User: The target is actin-related protein 2/3 complex subunit 3, with this sequence: MPAYHSTFLTEESADNRIVGNIVLLPIHSKFRGPAYTPEQEYDIVEEVLDLFRANSFFKNFDINGPADRLLIYGILFVSDCLSKLNKSVNYKEAVKVLNNLSLDSFSLPGDIGFPLNSYFQPPANRNEADLLRSYLQQFRQELADRLLSRIYAGDESTPSKYWLAFTKRRFMNTSL

The starting binder is a nanobody: EVQLVESGGGLVQAGGSLRLSCVASGILNEYAPMAWYRQPPGNERDWVATIVRILTNYADSVKGRFTVSRDNAKNTLYLQMNSLEPEDTATYYCWDDYYEIWGQGTLVTVSS

Structure prediction before any mutation:
Amino acid sequence: MPAYHSTFLTEESADNRIVGNIVLLPIHSKFRGPAYTPEQEYDIVEEVLDLFRANSFFKNFDINGPADRLLIYGILFVSDCLSKLNKSVNYKEAVKVLNNLSLDSFSLPGDIGFPLNSYFQPPANRNEADLLRSYLQQFRQELADRLLSRIYAGDESTPSKYWLAFTKRRFMNTSL
Amino acid sequence: EVQLVESGGGLVQAGGSLRLSCVASGILNEYAPMAWYRQPPGNERDWVATIVRILTNYADSVKGRFTVSRDNAKNTLYLQMNSLEPEDTATYYCWDDYYEIWGQGTLVTVSS
């Protein structure tokens, strides 16, 4: 079964911003940050969450472009979020845990601690690094918020076992 | 608990069409993938198509000929198979990733 690639093609928009080899796709967000608002309801945040389970089995992922890199980053972040949760954590506790994680400092492409530096290019300059960091901050916050809604949709006292089953898996054999 | 029942298989001539259904006895989770697999006679089970939310993906051998869809109101997954070829002959199985269950299968035979 082939890996599921991002459906967001960068060739379709003159407004696509690229930092290194990652595209900063528009997202619907309640969090402050530099992301544009998309015209379509379906955004990359939803796509990450929809494809997370389907792609979590792959240790190798053939990257088809800059949108796939953003998808990869998102999947790794969701995996990190799930690693902070267990069956004893209720919704209110999970919100605190994932808010802290989403706001925690993180590495960028080019940093020694960044996973998959062989596939990602660093920002060209400080201004681009600042933009990427601000975008990824917003992206992480939005992912965490929507992930919480999916994990606890049926029961705020107990997280979905379906989502937690992935805490033992390593997409692309790595973590953020 | 939840069971999947496939139907719509049968004998069809090459070039023909069939629509397979997979009905779940419980509520489907639209945020989890569902898939079609097929097992040709004497072979292993091969992946055919997957759907999650609005996203679909297909094996190269069926792209453009097969369409997977889901009707959440009816707890039913569909596979529309067009331009059928003898090599499409197989038992077709439904998979639900949320419940991690298989259906019993439905046989499709494509004659020349």

Where does it sit?

Advisor: It covers the target's N-terminal loop, including Met1, Pro2 and Tyr4, the loop residue Tyr42, and a helical surface bearing Glu46, Asp50, Leu51, Arg53, Arg150 and Tyr162. Numbering is sequential along each chain, with no antibody scheme. Both chains have an Arg53, so ownership matters. Every structure and every change in binding described here is computed rather than measured.

User: The first round changes the binder's Ala32 to Tyr. This CDR1 alanine rests against the target's Tyr162. What happens?

Advisor: The modelled interface deteriorates sharply, and no reliable binding arrangement emerges. A large ring probably has too little room here. The starting design remains the current lead.

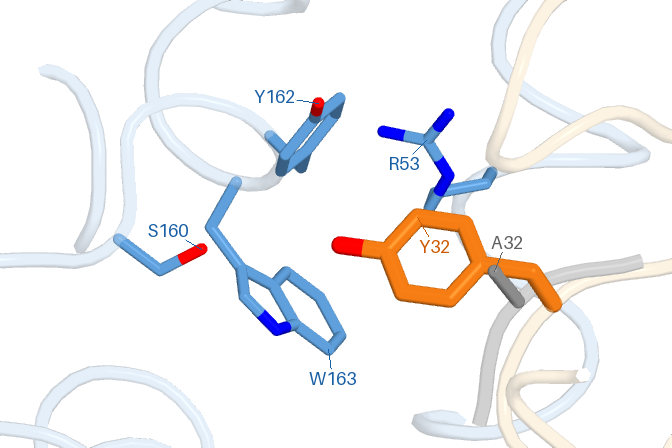
Ala32 to Tyr near the target's Arg53, Tyr162 and Trp163, with the old side chain gray, the new one orange and target residues blue. Dashes in these pictures mark polar contacts in a single prediction; the description keeps to bonds found in a majority of the models.

User: In CDR3, Asp97 lies against the target's Arg53, forms a salt bridge with it and hydrogen-bonds to Tyr162. What about Asp97 to Met?

Advisor: That is a large predicted loss, with the binder's placement left uncertain. Methionine has no negative charge to pair with the arginine, which is the likely cause.

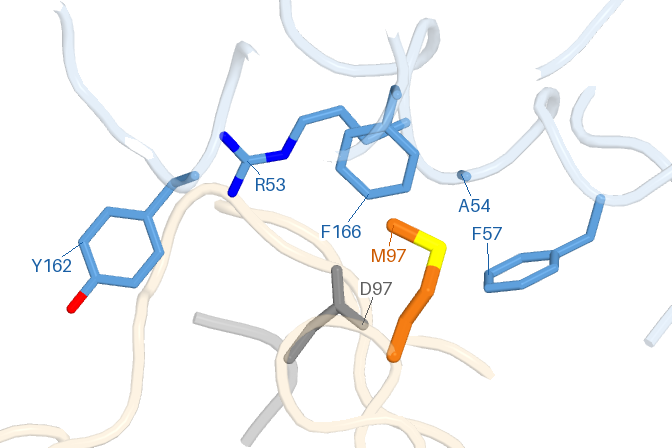
Asp97 to Met, with the target's Arg53, Ala54, Tyr162 and Phe166.

User: Next is the binder's Tyr98 to Leu. The tyrosine packs against the target's Tyr162.

Advisor: The variant ranks far worse and cannot be positioned with confidence. Leucine is hydrophobic but lacks a flat aromatic face, which Tyr162 may favor in a partner.

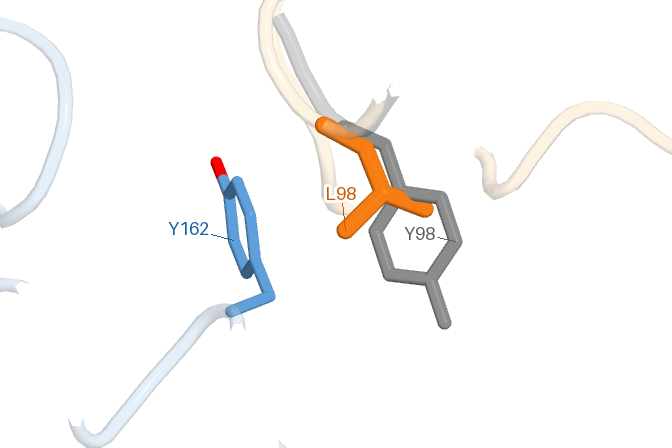
Tyr98 to Leu, overlaid on the earlier design's pose, beside the target's Tyr162.

User: Leu55 in CDR2 touches the target's Tyr42 and Leu51. How does Leu55 to Lys fare?

Advisor: It is predicted to destabilize the complex severely, leaving no dependable pose. Acidic target residues lie nearby, but the leucine's own partners offer nonpolar surfaces, where a charged, flexible side chain probably fits poorly.

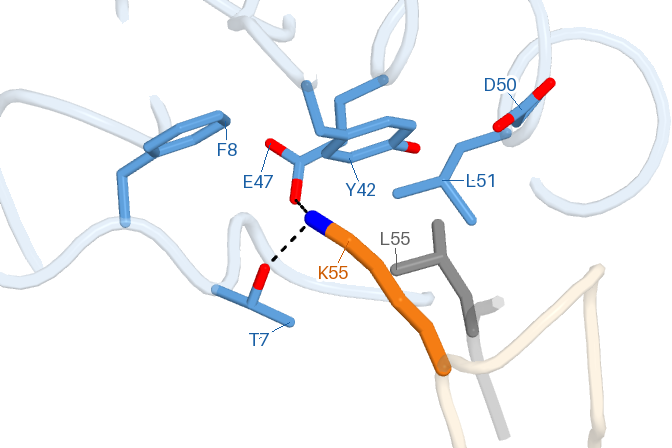
Leu55 to Lys among the target's Thr7, Tyr42, Glu47, Asp50 and Leu51.

User: Two binder edits come together now, Tyr31 to Trp and Thr50 to Ile. Tyr31 leans on the target's Arg150, while Thr50 packs against and hydrogen-bonds to the target's Tyr4.

Advisor: The pair ranks worse. Trp31 still meets Arg150 and Ile50 still meets Tyr4, but the hydrogen bond disappears with the threonine's hydroxyl. That is a plausible cause, though this round cannot separate the edits.

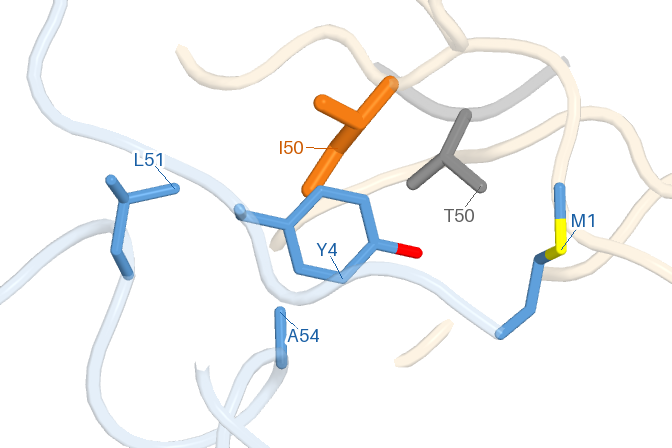
Thr50 to Ile, with the target's Met1, Tyr4, Leu51 and Ala54.

User: The binder's own Arg53, in CDR2, forms salt bridges with the target's Glu46 and Asp50, yet sits near the like-charged Arg150. What does Arg53 to Tyr do?

Advisor: It is predicted to diminish binding greatly, and the model finds no convincing pose. Pairing with the acids apparently matters more than relieving any repulsion from Arg150.

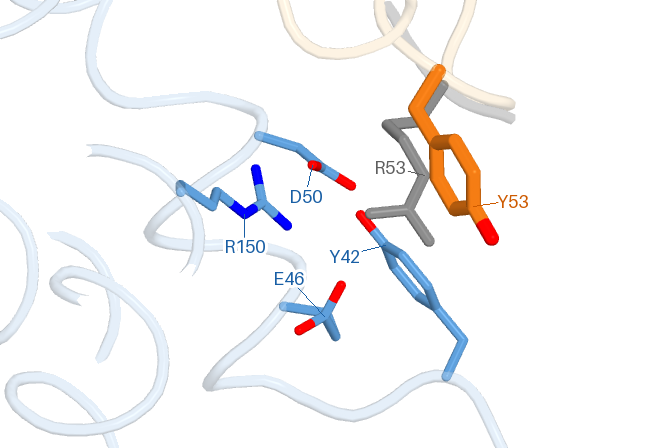
The binder's Arg53 to Tyr, overlaid on the earlier design's pose, with the target's Tyr42, Glu46, Asp50 and Arg150.

User: What about Asp97 to Gly, at the binder position that engages the target's Arg53 and Tyr162?

Advisor: The predicted loss is large, again without a trustworthy pose. Glycine may loosen the loop, but since methionine also fares badly, the missing carboxylate is the simpler explanation.

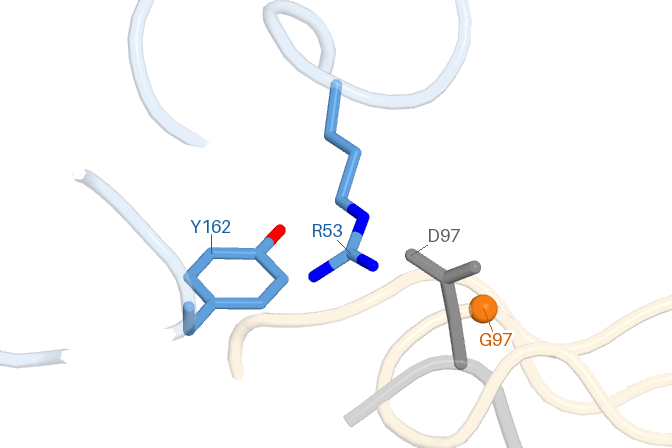
Asp97 to Gly beside the target's Arg53 and Tyr162.

User: And Tyr98 to Glu, replacing the binder ring that contacts the target's Tyr162?

Advisor: This ranks worse, and its placement is unreliable. Like leucine, glutamate probably cannot reproduce the packing of an aromatic ring.

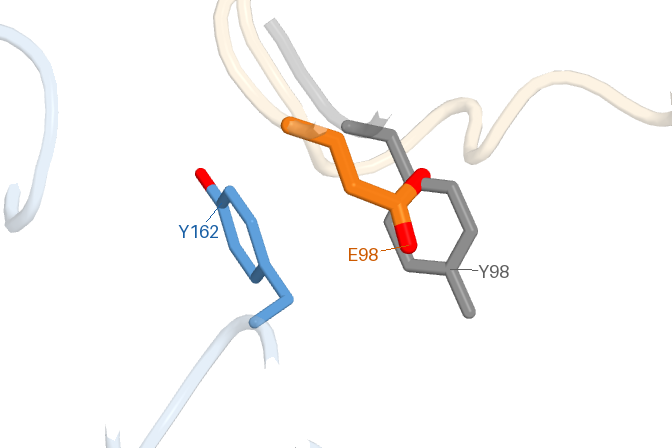
Tyr98 to Glu next to the target's Tyr162.

User: Asn57 in CDR2 lies against the target's Tyr4. What comes of Asn57 to Gln?

Advisor: The ranking is essentially unchanged. Glutamine touches the same tyrosine, so a longer amide seems to add nothing. The starting design is still the current lead.

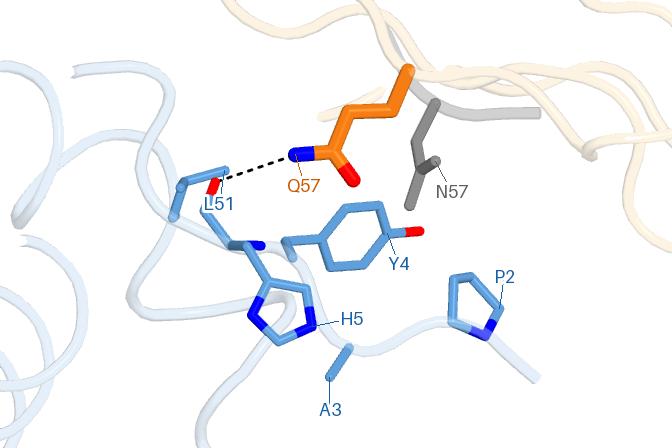
Asn57 to Gln near the target's Pro2, Tyr4, His5 and Leu51.

User: The next round makes Leu55 to Val, at the binder's contact with the target's Tyr42 and Leu51.

Advisor: The modelled interface deteriorates badly, with no well-defined arrangement. Valine is nonpolar but shorter, and branches closer to the backbone. Together with lysine, this suggests the spot needs both leucine's reach and its hydrophobicity.

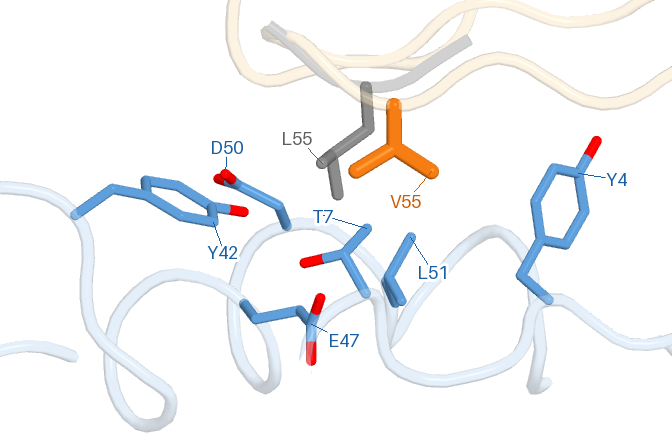
Leu55 to Val, with the target's Tyr4, Thr7, Tyr42 and Leu51.

User: What about Asn57 to Phe, where the binder's asparagine meets the target's Tyr4?

Advisor: The modelled interface improves greatly. Phe57 keeps the Tyr4 contact and also reaches the target's Thr7 and Leu51. Its ring probably fills a largely nonpolar space between the N-terminal loop and the helix that neither amide fills. This becomes the current lead.

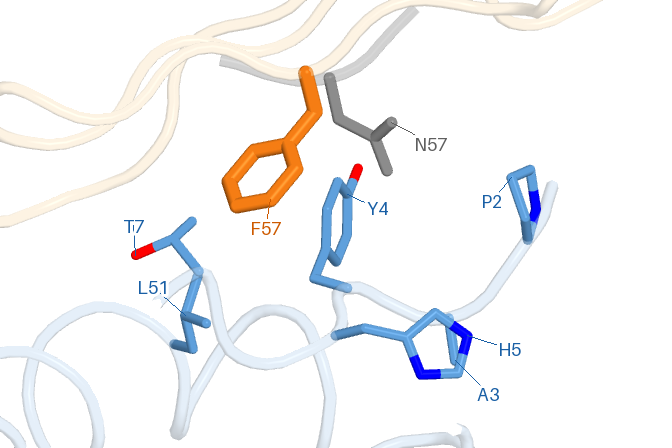
Asn57 to Phe among the target's Tyr4, His5, Thr7 and Leu51.

User: On that lead come Ala32 to Gly and Asp97 to Glu. Ala32 rests on the target's Tyr162. Asp97 hydrogen-bonds to that tyrosine and holds the target's Arg53 through packing, a salt bridge and a backbone hydrogen bond.

Advisor: Together they are a predicted loss. Gly32 only grazes Tyr162, and Glu97 retains just the salt bridge. Thinner contact around Tyr162 may be responsible, but neither edit can be blamed alone, and the pair is dropped.

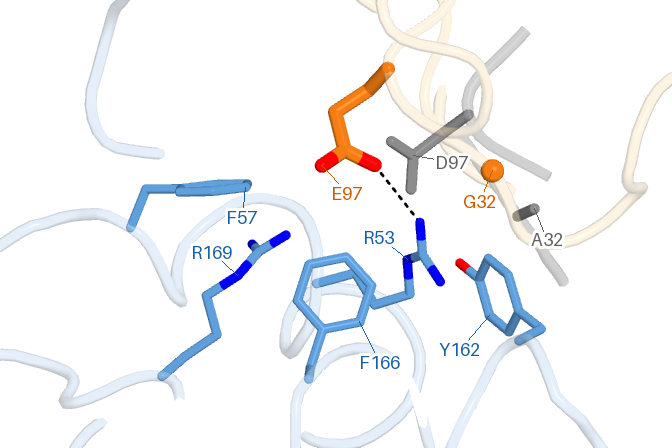
Asp97 to Glu and Ala32 to Gly, with the target's Arg53, Tyr162 and Phe166.

User: Now Asp97 to Glu is paired with Pro33 to Leu. The aspartate has those same contacts, and the CDR1 proline merely brushes the target's Ala54 and Tyr162.

Advisor: This combination is predicted to stabilize the complex. Leu33 packs against the target's Tyr4. Glu97 keeps the packing and salt bridge with the target's Arg53 and the hydrogen bond to Tyr162, though not the backbone bond. Elsewhere, the binder's Trp95 gains contact with the target's Met1, while its Glu100 loses a salt bridge to the target's Arg53. Added nonpolar packing may explain the gain, but neither edit is tested alone. Both join Phe57 in the current lead.

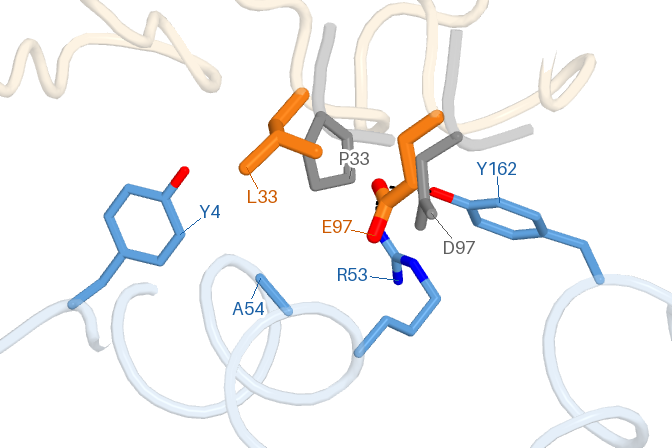
Asp97 to Glu and Pro33 to Leu, with the target's Tyr4, Arg53, Ala54 and Tyr162.

User: That CDR3 tryptophan now touches the target's Met1. What follows from Trp95 to Val?

Advisor: A large predicted loss follows. Val95 makes no lasting contact with the target, and Glu97 leaves the target's Arg53 and Tyr162 to hydrogen-bond with Tyr4. New contacts from the binder's Tyr31 to Tyr162 and Leu33 to Ala54 do not compensate. The tryptophan's bulk may help hold CDR3 in position, so the lead keeps it.

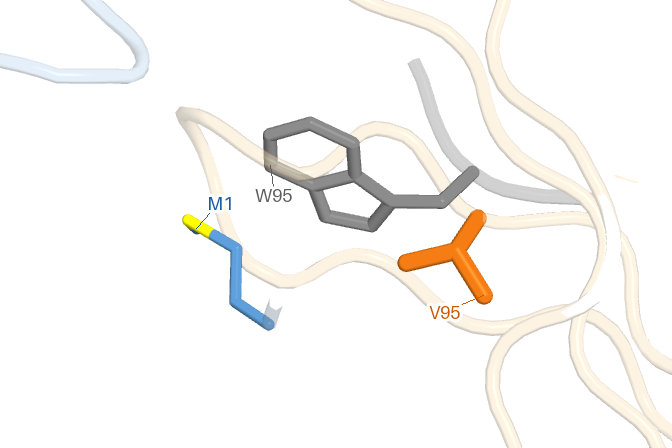
Trp95 to Val beside the target's Met1.

User: Next is Tyr98 to Trp, changing the binder ring that lies on the target's Tyr162.

Advisor: It is predicted to boost binding. Trp98 spans the target's Arg53, Tyr162 and Trp163, and the binder's Tyr99 now reaches Tyr162, although Glu97 loses its hydrogen bond there. A broader aromatic face seems to suit this patch, consistent with the losses for leucine and glutamate. Trp98 enters the current lead.

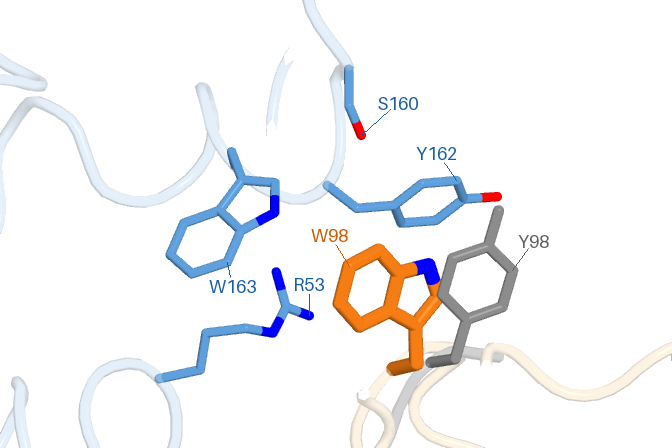
Tyr98 to Trp, with the target's Arg53, Ser160, Tyr162 and Trp163.

User: What does Thr50 to Ile do by itself? The binder's threonine still packs against and hydrogen-bonds to the target's Tyr4.

Advisor: It ranks far worse than the current lead. Ile50 touches Tyr4 without the hydrogen bond, and other binder contacts vanish: Leu55 with the target's Thr7, Trp98 with Trp163, and Tyr99 with Tyr162. The small hydroxyl-bearing side chain probably helps seat the whole binder, and it may also account for the earlier loss alongside Trp31.

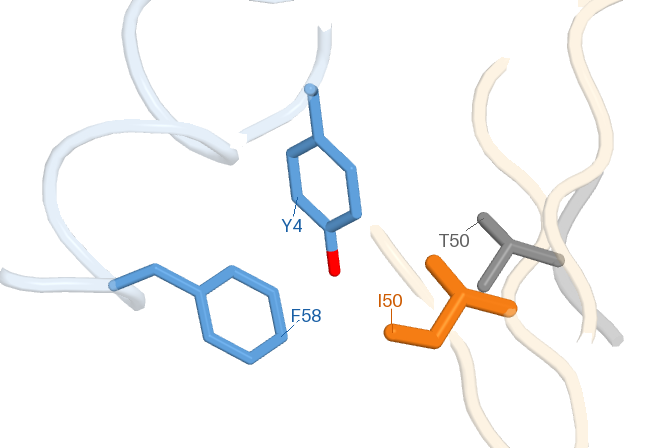
Thr50 to Ile near the target's Tyr4 and Phe58.

User: Then come the binder's Leu33 to Phe and Phe57 to Gln. Leu33 contacts the target's Tyr4, and Phe57 contacts Tyr4, Thr7 and Leu51.

Advisor: The pair is predicted to destabilize the complex strongly. Phe33 meets the target's Met1 and Ala54 instead of Tyr4. Gln57 keeps Tyr4 and hydrogen-bonds to the backbone of the target's His5, but gives up Thr7 and Leu51. The binder's Tyr31 and Ala32 gain backbone hydrogen bonds to Tyr162, while Trp98 loses Trp163 and Tyr99 loses Tyr162. Removing the ring at position 57 is a likely cause, given the earlier rounds there, though Phe33 may contribute. Neither edit is kept.

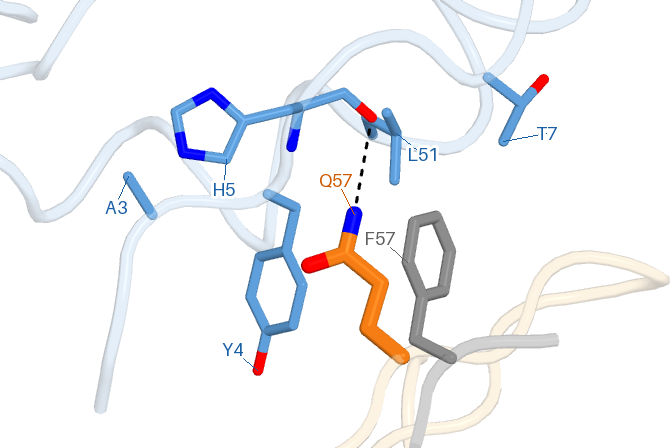
Phe57 to Gln among the target's Tyr4, His5, Thr7 and Leu51.

User: Which design is best overall?

Advisor: The one carrying Pro33 to Leu, Asn57 to Phe, Asp97 to Glu and Tyr98 to Trp. It ranks far better than the start, and its interface is predicted with confidence. Its sequence is: EVQLVESGGGLVQAGGSLRLSCVASGILNEYALMAWYRQPPGNERDWVATIVRILTFYADSVKGRFTVSRDNAKNTLYLQMNSLEPEDTATYYCWDEWYEIWGQGTLVTVSS

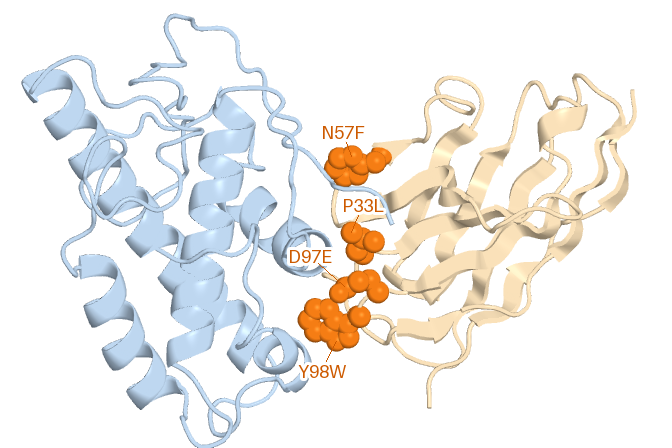
The whole final complex, with the target pale blue, the binder pale orange and side chains that differ from the start as orange spheres.

User: So what does this target want from a binder?

Advisor: The predictions favor nonpolar packing flanked by matched charges. Around the target's Tyr4, Thr7, Tyr42 and Leu51, they favor an aromatic ring at binder position 57, leucine at 55 and a hydrogen-bonding threonine at 50. Leucine at 33 also fits, though its separate contribution is unknown. Near the target's Tyr162 and Trp163, they favor a broad aromatic at binder position 98, with Trp95 retained by the target's Met1. The binder's Arg53 answers the target's Glu46 and Asp50, and an acid at 97 answers the target's Arg53.

They disfavor removing either of those charges, putting lysine or valine at 55, swapping the hydroxyl-bearing threonine at 50 for isoleucine, shrinking 95, giving up the ring at 98, or placing a bulky ring at 32.